Q: The target is glutamine--fructose-6-phosphate aminotransferase (GlmS) from Sulfurisphaera tokodaii, possibly just one domain: VIEEIKNAERVIVIGAGTSYHAGLYFSIELNRLGINSLPVIASEYYNVRSKKGDLVFAISQSGETIDVLQGIRMMRNSGAKIISLTNVIESAIARESDYKIYMRAGPEIGVAATKTFTTQLASILFILSVLKKENLKKMEK

The starting binder is an antibody Fv, with its heavy chain (HC) and light chain (LC) each numbered sequentially: VH: QLQLQESGPGLVKPSETLTLTCTVSGGSISSYTYYWVWIRQPPGKGLEWIGHIRYHGRTNYNPSLKSRVTVSVDTSKNQFSLKLNSVAATDTALYYCARTDIGSSGVAFDIWGQGTLVTVSS VL: QSALTQPASVSGSPGQSITISCTGTSSDVGSYNLVSWYQQHPGKAPELMIYKVSNRPSGVSDRFSGSKSGNTASLTISGLQAEDEADYYCSSYAGSYTWVFGGGTKLTVL

Predicted complex (target, then binder):
Amino acid sequence: VIEEIKNAERVIVIGAGTSYHAGLYFSIELNRLGINSLPVIASEYYNVRSKKGDLVFAISQSGETIDVLQGIRMMRNSGAKIISLTNVIESAIARESDYKIYMRAGPEIGVAATKTFTTQLASILFILSVLKKENLKKMEK
Amino acid sequence: QLQLQESGPGLVKPSETLTLTCTVSGGSISSYTYYWVWIRQPPGKGLEWIGHIRYHGRTNYNPSLKSRVTVSVDTSKNQFSLKLNSVAATDTALYYCARTDIGSSGVAFDIWGQGTLVTVSS
Amino acid sequence: QSALTQPASVSGSPGQSITISCTGTSSDVGSYNLVSWYQQHPGKAPELMIYKVSNRPSGVSDRFSGSKSGNTASLTISGLQAEDEADYYCSSYAGSYTWVFGGGTKLTVL
């Protein structure tokens, strides 16, 4: 997964509701690391033109978010690869993704409210931490 | 608290157009995640999904009604509307407006209006 | 004709558990974890009881539970009470931004 992110011409991050906000954060941090990224509100997927070389990072805890599912179907048909971040192994979004990340492995986080947003952020922060380590190695050289 | 209220005529003549309006109060119709929905129930029968509209004006309709149905939204009035053309006696039903649940799933009709009865009769 | 098949009626005695089935196809119930259940008392609008197969909205009793296997979803009501007497409808996402309902089940509490 890390290599796919590093090698993508553009990382499109798609999500709905609170998942969009998690994806917005991820996209901002990717751009800070020099990785071209576009955050997409899932309901607006029709406005995005994708192509080969694009990597779509789809955020859906349930894996059944309709706007995300329809968005990745369109983008995959245009040649993009799909990574899903979900908590459900056999969900529709997971089944239609090329790569799957499941929100179970991360730092210990207190869950007093909905755990969906917190686990999404934890997964994103872990990915970013690995990418930042690679970037620091590059700078040292 | 978010509430939905249907309004429109209770009687429509055959072959004419049925127009209903749903007024949204206690919340905004402009949301990225809500679907604004029309559902009907003929007397003594089950529920039938008619169609829905999103904040950006995109619609989806029940294929069996698609040729006769138009759903629209007026964000300035916080309302959405149903037009059903060329009505017949089989269009007599209790008409509900509804909303999908909050959030990314768009999977369930969590808030319903009280319903308004429309009779198609000559 | 409704796209989802429910029994026309079911009955049970207070305190018992009952199950209402909802059978669809591989293109709806079988393809998506997007089945919901509605309770409708006479003269009232439907009320959401279960969404996403097994989730309860806030305020719905834990006596209501949902599940699915293959193309069939199920609503189970445990500890049956007189106020549970109502019509029950299932609904499923059917792809391409379309939704279908079951024909409804009348639950009678004996």

What does the site look like?

A: Every structure and change in binding described here is computed, not measured. Target I66 is a hydrophobic hub for LC L34, Y93, Y97 and W99. Next door, target D67 forms hydrogen bonds with HC Y35 and LC Y97 and a salt bridge with HC R54. CDR-H2 meets target S43, E44 and Y46, while LC Y32 rests against target L69 and A92.

Q: Predict the consequence of HC S104Y for target engagement.

A: Probably no change in engagement. This CDR-H3 serine has no consistent partner. Tyrosine lies against target G17 and T18 and hydrogen-bonds to the T18 backbone, while LC K52 gains a salt bridge to target E108. The contacts do not explain why these additions bring no benefit. The starting design remains the incumbent.

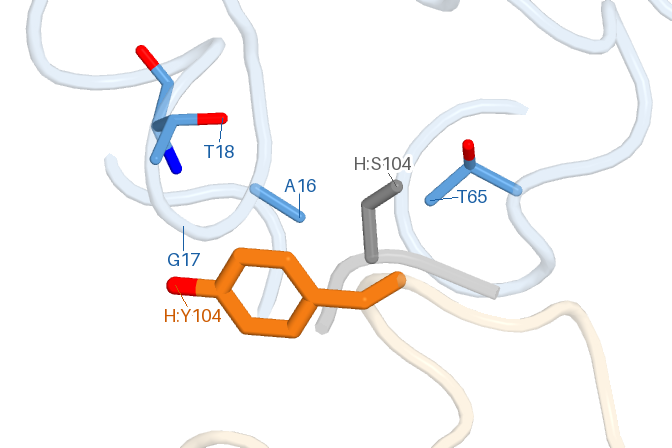
HC S104Y with target A16, G17, T18 and T65, showing the old side chain in gray, the new one in orange and target residues in blue. Only one of the repeated predictions is pictured each time, with dashes for its possible hydrogen bonds; some don't hold up in repeat predictions, and the text doesn't count them.

Q: Does the HC R54K variant hold on to the target more tightly?

A: Seemingly not; its predicted grip stays similar. This CDR-H2 position gives up its salt bridge to target D67 and leans on target S43. HC Y35 and Y55 lose hydrogen bonds, but HC R58 takes over the pairing with D67, which may compensate. The incumbent stays.

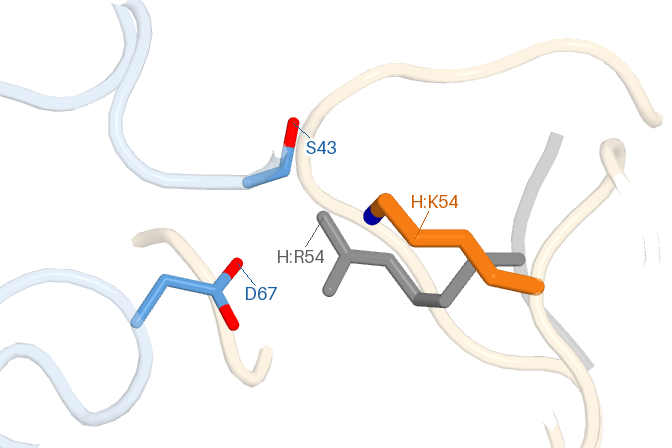
HC R54K with target S43 and D67.

Q: Does LC Y32W leave binding intact?

A: No, it is predicted to impair binding severely. The CDR-L1 tyrosine fits against target L69 and A92, both in helices, whereas the tryptophan design has no reliable placement. The larger ring may not fit that surface. Tyrosine is kept.

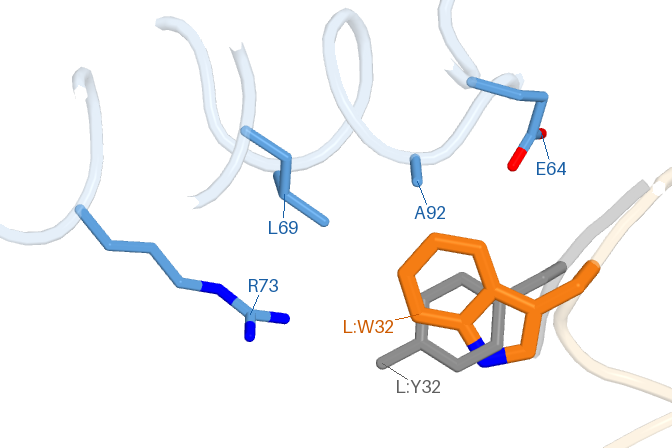
LC Y32W with target E64, L69, R73 and A92.

Q: Would the HC R54Y variant be a stronger or a weaker candidate for binding the target?

A: Stronger, the prediction suggests. The salt bridge to target D67 gives way to packing and hydrogen bonds with target loop residues S43 and E44, which HC Y55 releases. HC H56 shifts its hydrogen bond to E44, HC R58 reaches the S43 backbone, and HC Y35 settles against D67. Since lysine also reaches S43 without benefit, the combination of ring and hydroxyl may be what suits this loop. This design becomes the incumbent.

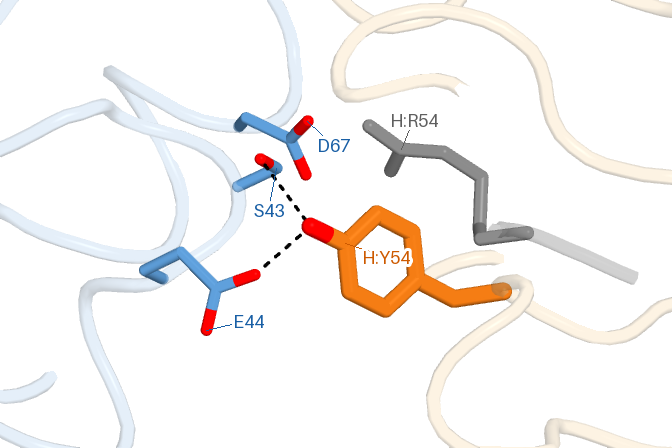
HC R54Y with target S43, E44 and D67.

Q: Tell me whether LC Y93H affects how the binder binds the target.

A: It seems to: predicted binding weakens sharply. In the incumbent, this CDR-L3 tyrosine covers target I66 and hydrogen-bonds to target Q70. Histidine is shorter and more polar, so it may serve neither role, though the new complex is too uncertain to confirm that. The substitution is dropped.

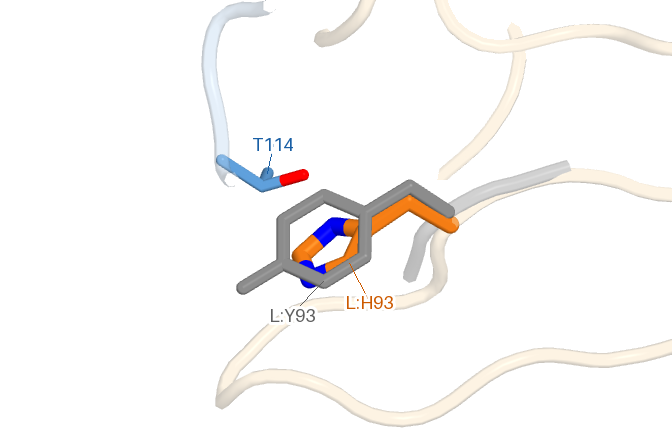
LC Y93H with target T114, the old binder overlaid on the new pose.

Q: I need a binder at least as good as the incumbent. Does the variant with HC H56Q and LC L34R clear that bar?

A: No, it is predicted to fall far short. HC H56 in CDR-H2 hydrogen-bonds to target E44, and LC L34 in CDR-L1 touches target E64 and I66. With both replaced, no dependable arrangement emerges. A charge beside hydrophobic I66 could be costly, but neither substitution can be blamed alone. Neither is kept.

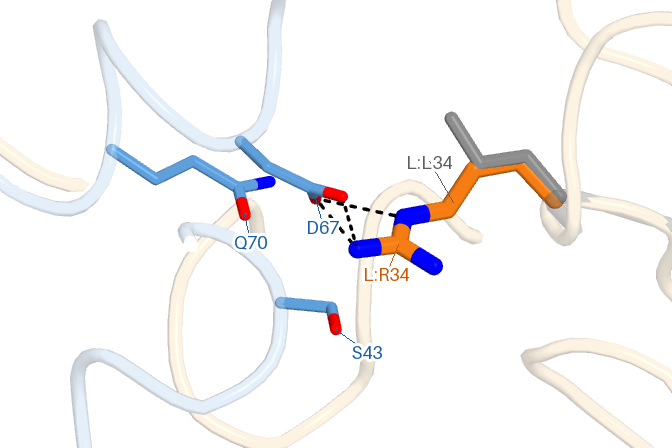
LC L34R with target S43, D67 and Q70, the old binder overlaid on the new pose.

Q: Predict the consequence of LC Y32H for target engagement.

A: Probably much weaker engagement, as modelled. The incumbent's tyrosine contacts target L69 and A92 and also hydrogen-bonds to target R73. The histidine design finds no convincing fit. With both a larger and a smaller ring faring badly, tyrosine's particular shape and hydroxyl seem to matter, and it stays.

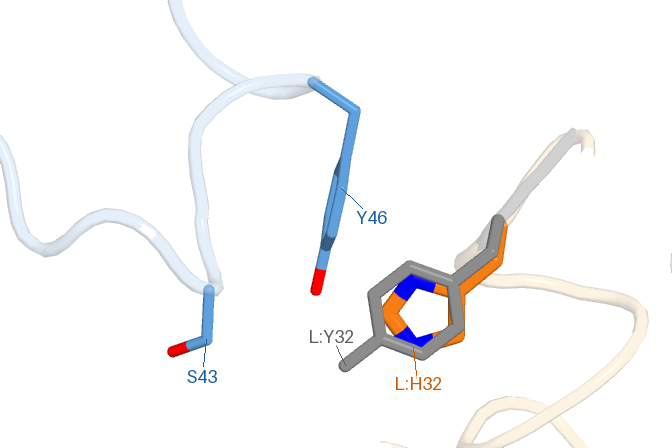
LC Y32H with target S43 and Y46, the old binder overlaid on the new pose.

Q: Does the variant with HC H56R and HC I102Y hold on more tightly?

A: Seemingly yes; its predicted grip tightens. HC R56 replaces a hydrogen bond to target E44 with a salt bridge and packing, a natural match for an acidic residue. In CDR-H3, HC Y102 lies against target I66 as isoleucine does, but its backbone hydrogen bond moves from the backbone of I66 to that of D67. Either substitution or both could account for the gain. Both join HC R54Y in the new incumbent.

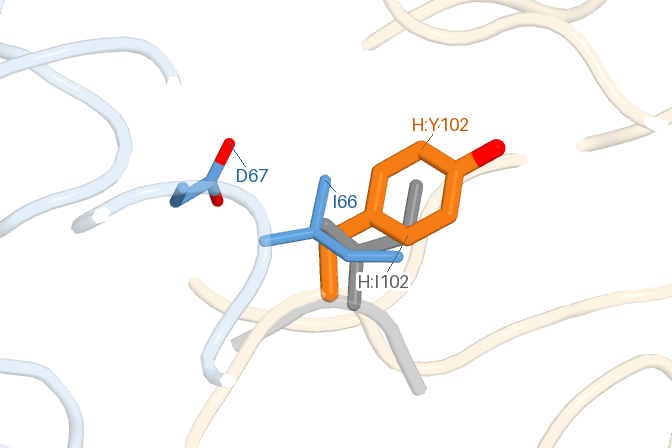
HC I102Y with target I66 and D67.

Q: Do HC Y102I and LC S31R together leave binding intact?

A: No, they greatly impair predicted binding. The first removes the ring beside target I66. The second adds bulk and positive charge where CDR-L1 makes a backbone hydrogen bond with target R95. Repulsion is plausible, but the resulting structure is unreliable and the effects cannot be separated. The incumbent stands.

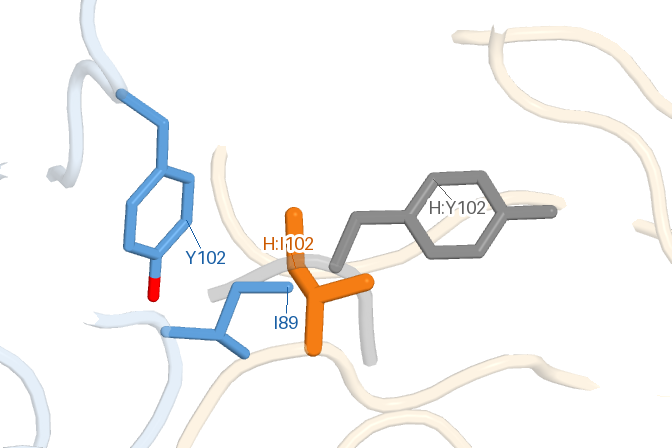
HC Y102I with the target's I89 and Y102, the old binder overlaid on the new pose.

Q: Would HC Y102I with LC Y32D make a stronger or a weaker candidate?

A: Much weaker, by prediction, and without a trustworthy binding mode. Aspartate might attract target R73, but it has no ring to lay against target L69 and A92. That fits the other LC Y32 results, although losing HC Y102 beside target I66 may contribute. Neither substitution is carried forward.

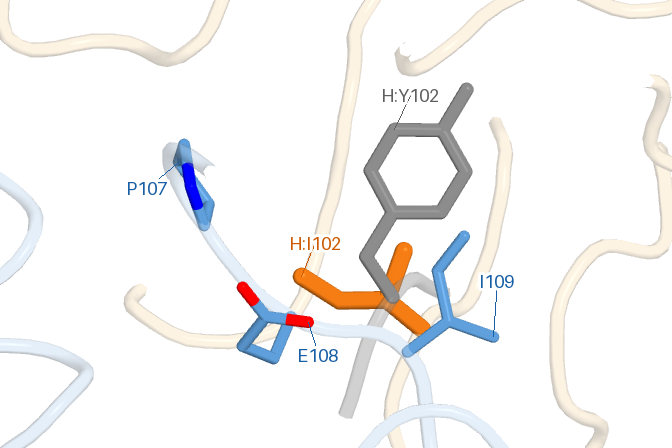
HC Y102I with target P107, E108 and I109, the old binder overlaid on the new pose.

Q: Tell me whether HC Y35L affects binding.

A: It seems to: modelled binding weakens greatly. This CDR-H1 tyrosine presses against target D67 and hydrogen-bonds to it. Leucine offers a carboxylate no polar partner, which may be why the design cannot be placed with confidence. Tyrosine stays.

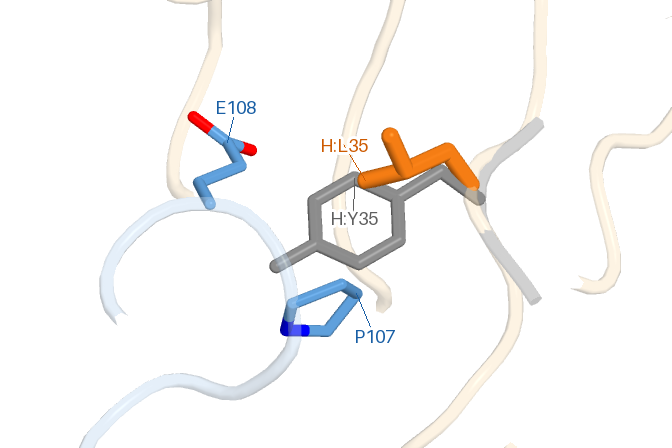
HC Y35L with target P107 and E108, the old binder overlaid on the new pose.

Q: I need to match the incumbent at least. Does HC Y102I with LC Y97W clear that bar?

A: No, its computed binding falls far short. LC Y97 in CDR-L3 nestles among target Y45, I66 and Q70 and hydrogen-bonds to target D67. Tryptophan is bulkier and lacks the hydroxyl. However, HC Y102I alters the same patch and the new geometry is uncertain, so the cause stays open. The incumbent is unchanged.

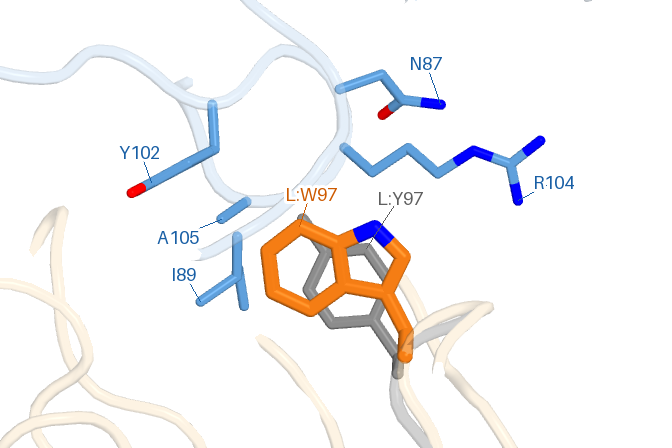
LC Y97W with the target's N87, I89, Y102, R104 and A105, the old binder overlaid on the new pose.

Q: Predict the consequence of HC S104E for target engagement.

A: Probably no change. The incumbent's serine only grazes target A16 and T65. Glutamate hydrogen-bonds to target S19, T65 and the Q61 backbone, and lies along S60 and Q61. It also approaches target E108, where repulsion may cancel those gains. It is not kept.

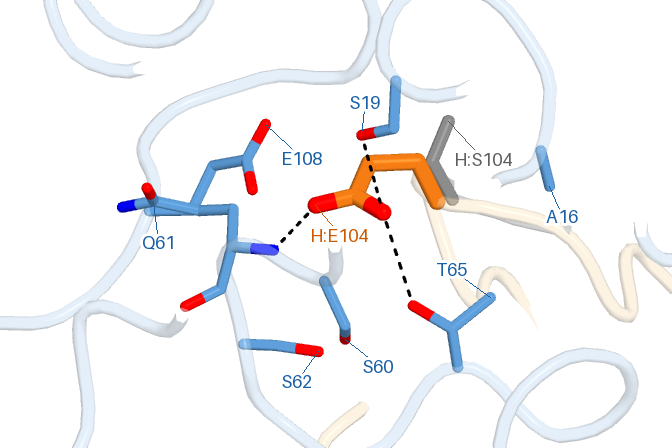
HC S104E with target S19, S60, Q61, T65 and E108.

Q: Does the HC S104D variant hold on to the target more tightly?

A: Seemingly yes, according to the prediction. Aspartate replaces serine's glancing contact with hydrogen bonds to target S19 and T65. Being shorter than glutamate, it apparently reaches these hydroxyls without bringing its charge close to target E108. This design becomes the incumbent.

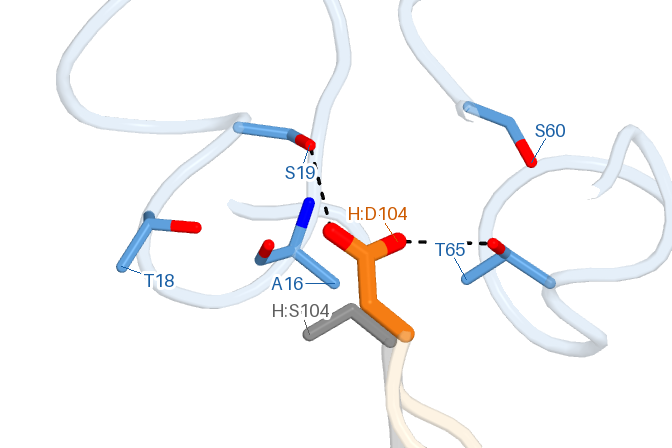
HC S104D with target A16, T18, S19, S60 and T65.

Q: Which design ranks highest overall?

A: The one carrying HC R54Y, H56R, I102Y and S104D, with LC unchanged. It has a confidently modelled interface and is predicted to bind far better than the start. Its sequence is: VH: QLQLQESGPGLVKPSETLTLTCTVSGGSISSYTYYWVWIRQPPGKGLEWIGHIYYRGRTNYNPSLKSRVTVSVDTSKNQFSLKLNSVAATDTALYYCARTDYGDSGVAFDIWGQGTLVTVSS VL: QSALTQPASVSGSPGQSITISCTGTSSDVGSYNLVSWYQQHPGKAPELMIYKVSNRPSGVSDRFSGSKSGNTASLTISGLQAEDEADYYCSSYAGSYTWVFGGGTKLTVL

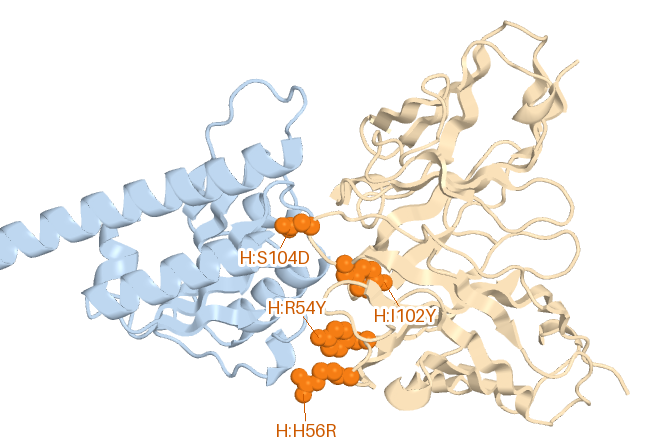
The whole final complex, with the target pale blue, the binder pale orange and side chains that differ from the start as orange spheres.

Q: What does this target want from a binder?

A: The predictions favor a hydrophobic, largely aromatic surround for target I66, supplied by LC L34, Y93, Y97 and W99 and HC Y102. They favor tyrosine where packing and hydrogen bonding go together: HC 35 at target D67, HC 54 at target S43 and E44, and LC 32 at target L69, R73 and A92. They also favor a short acid at HC 104 for target S19 and T65, and arginine at HC 56 facing target E44, though its benefit appears only together with HC Y102.

They argue against swapping the ring at LC 32 or LC 93, and against leucine at HC 35. Arginine at LC 31 or LC 34, aspartate at LC 32 and tryptophan at LC 97 are suspect, but appear only in paired substitutions. Extra contacts alone are not enough: at HC 104, tyrosine and glutamate both touch more of the target than serine does, with no predicted gain.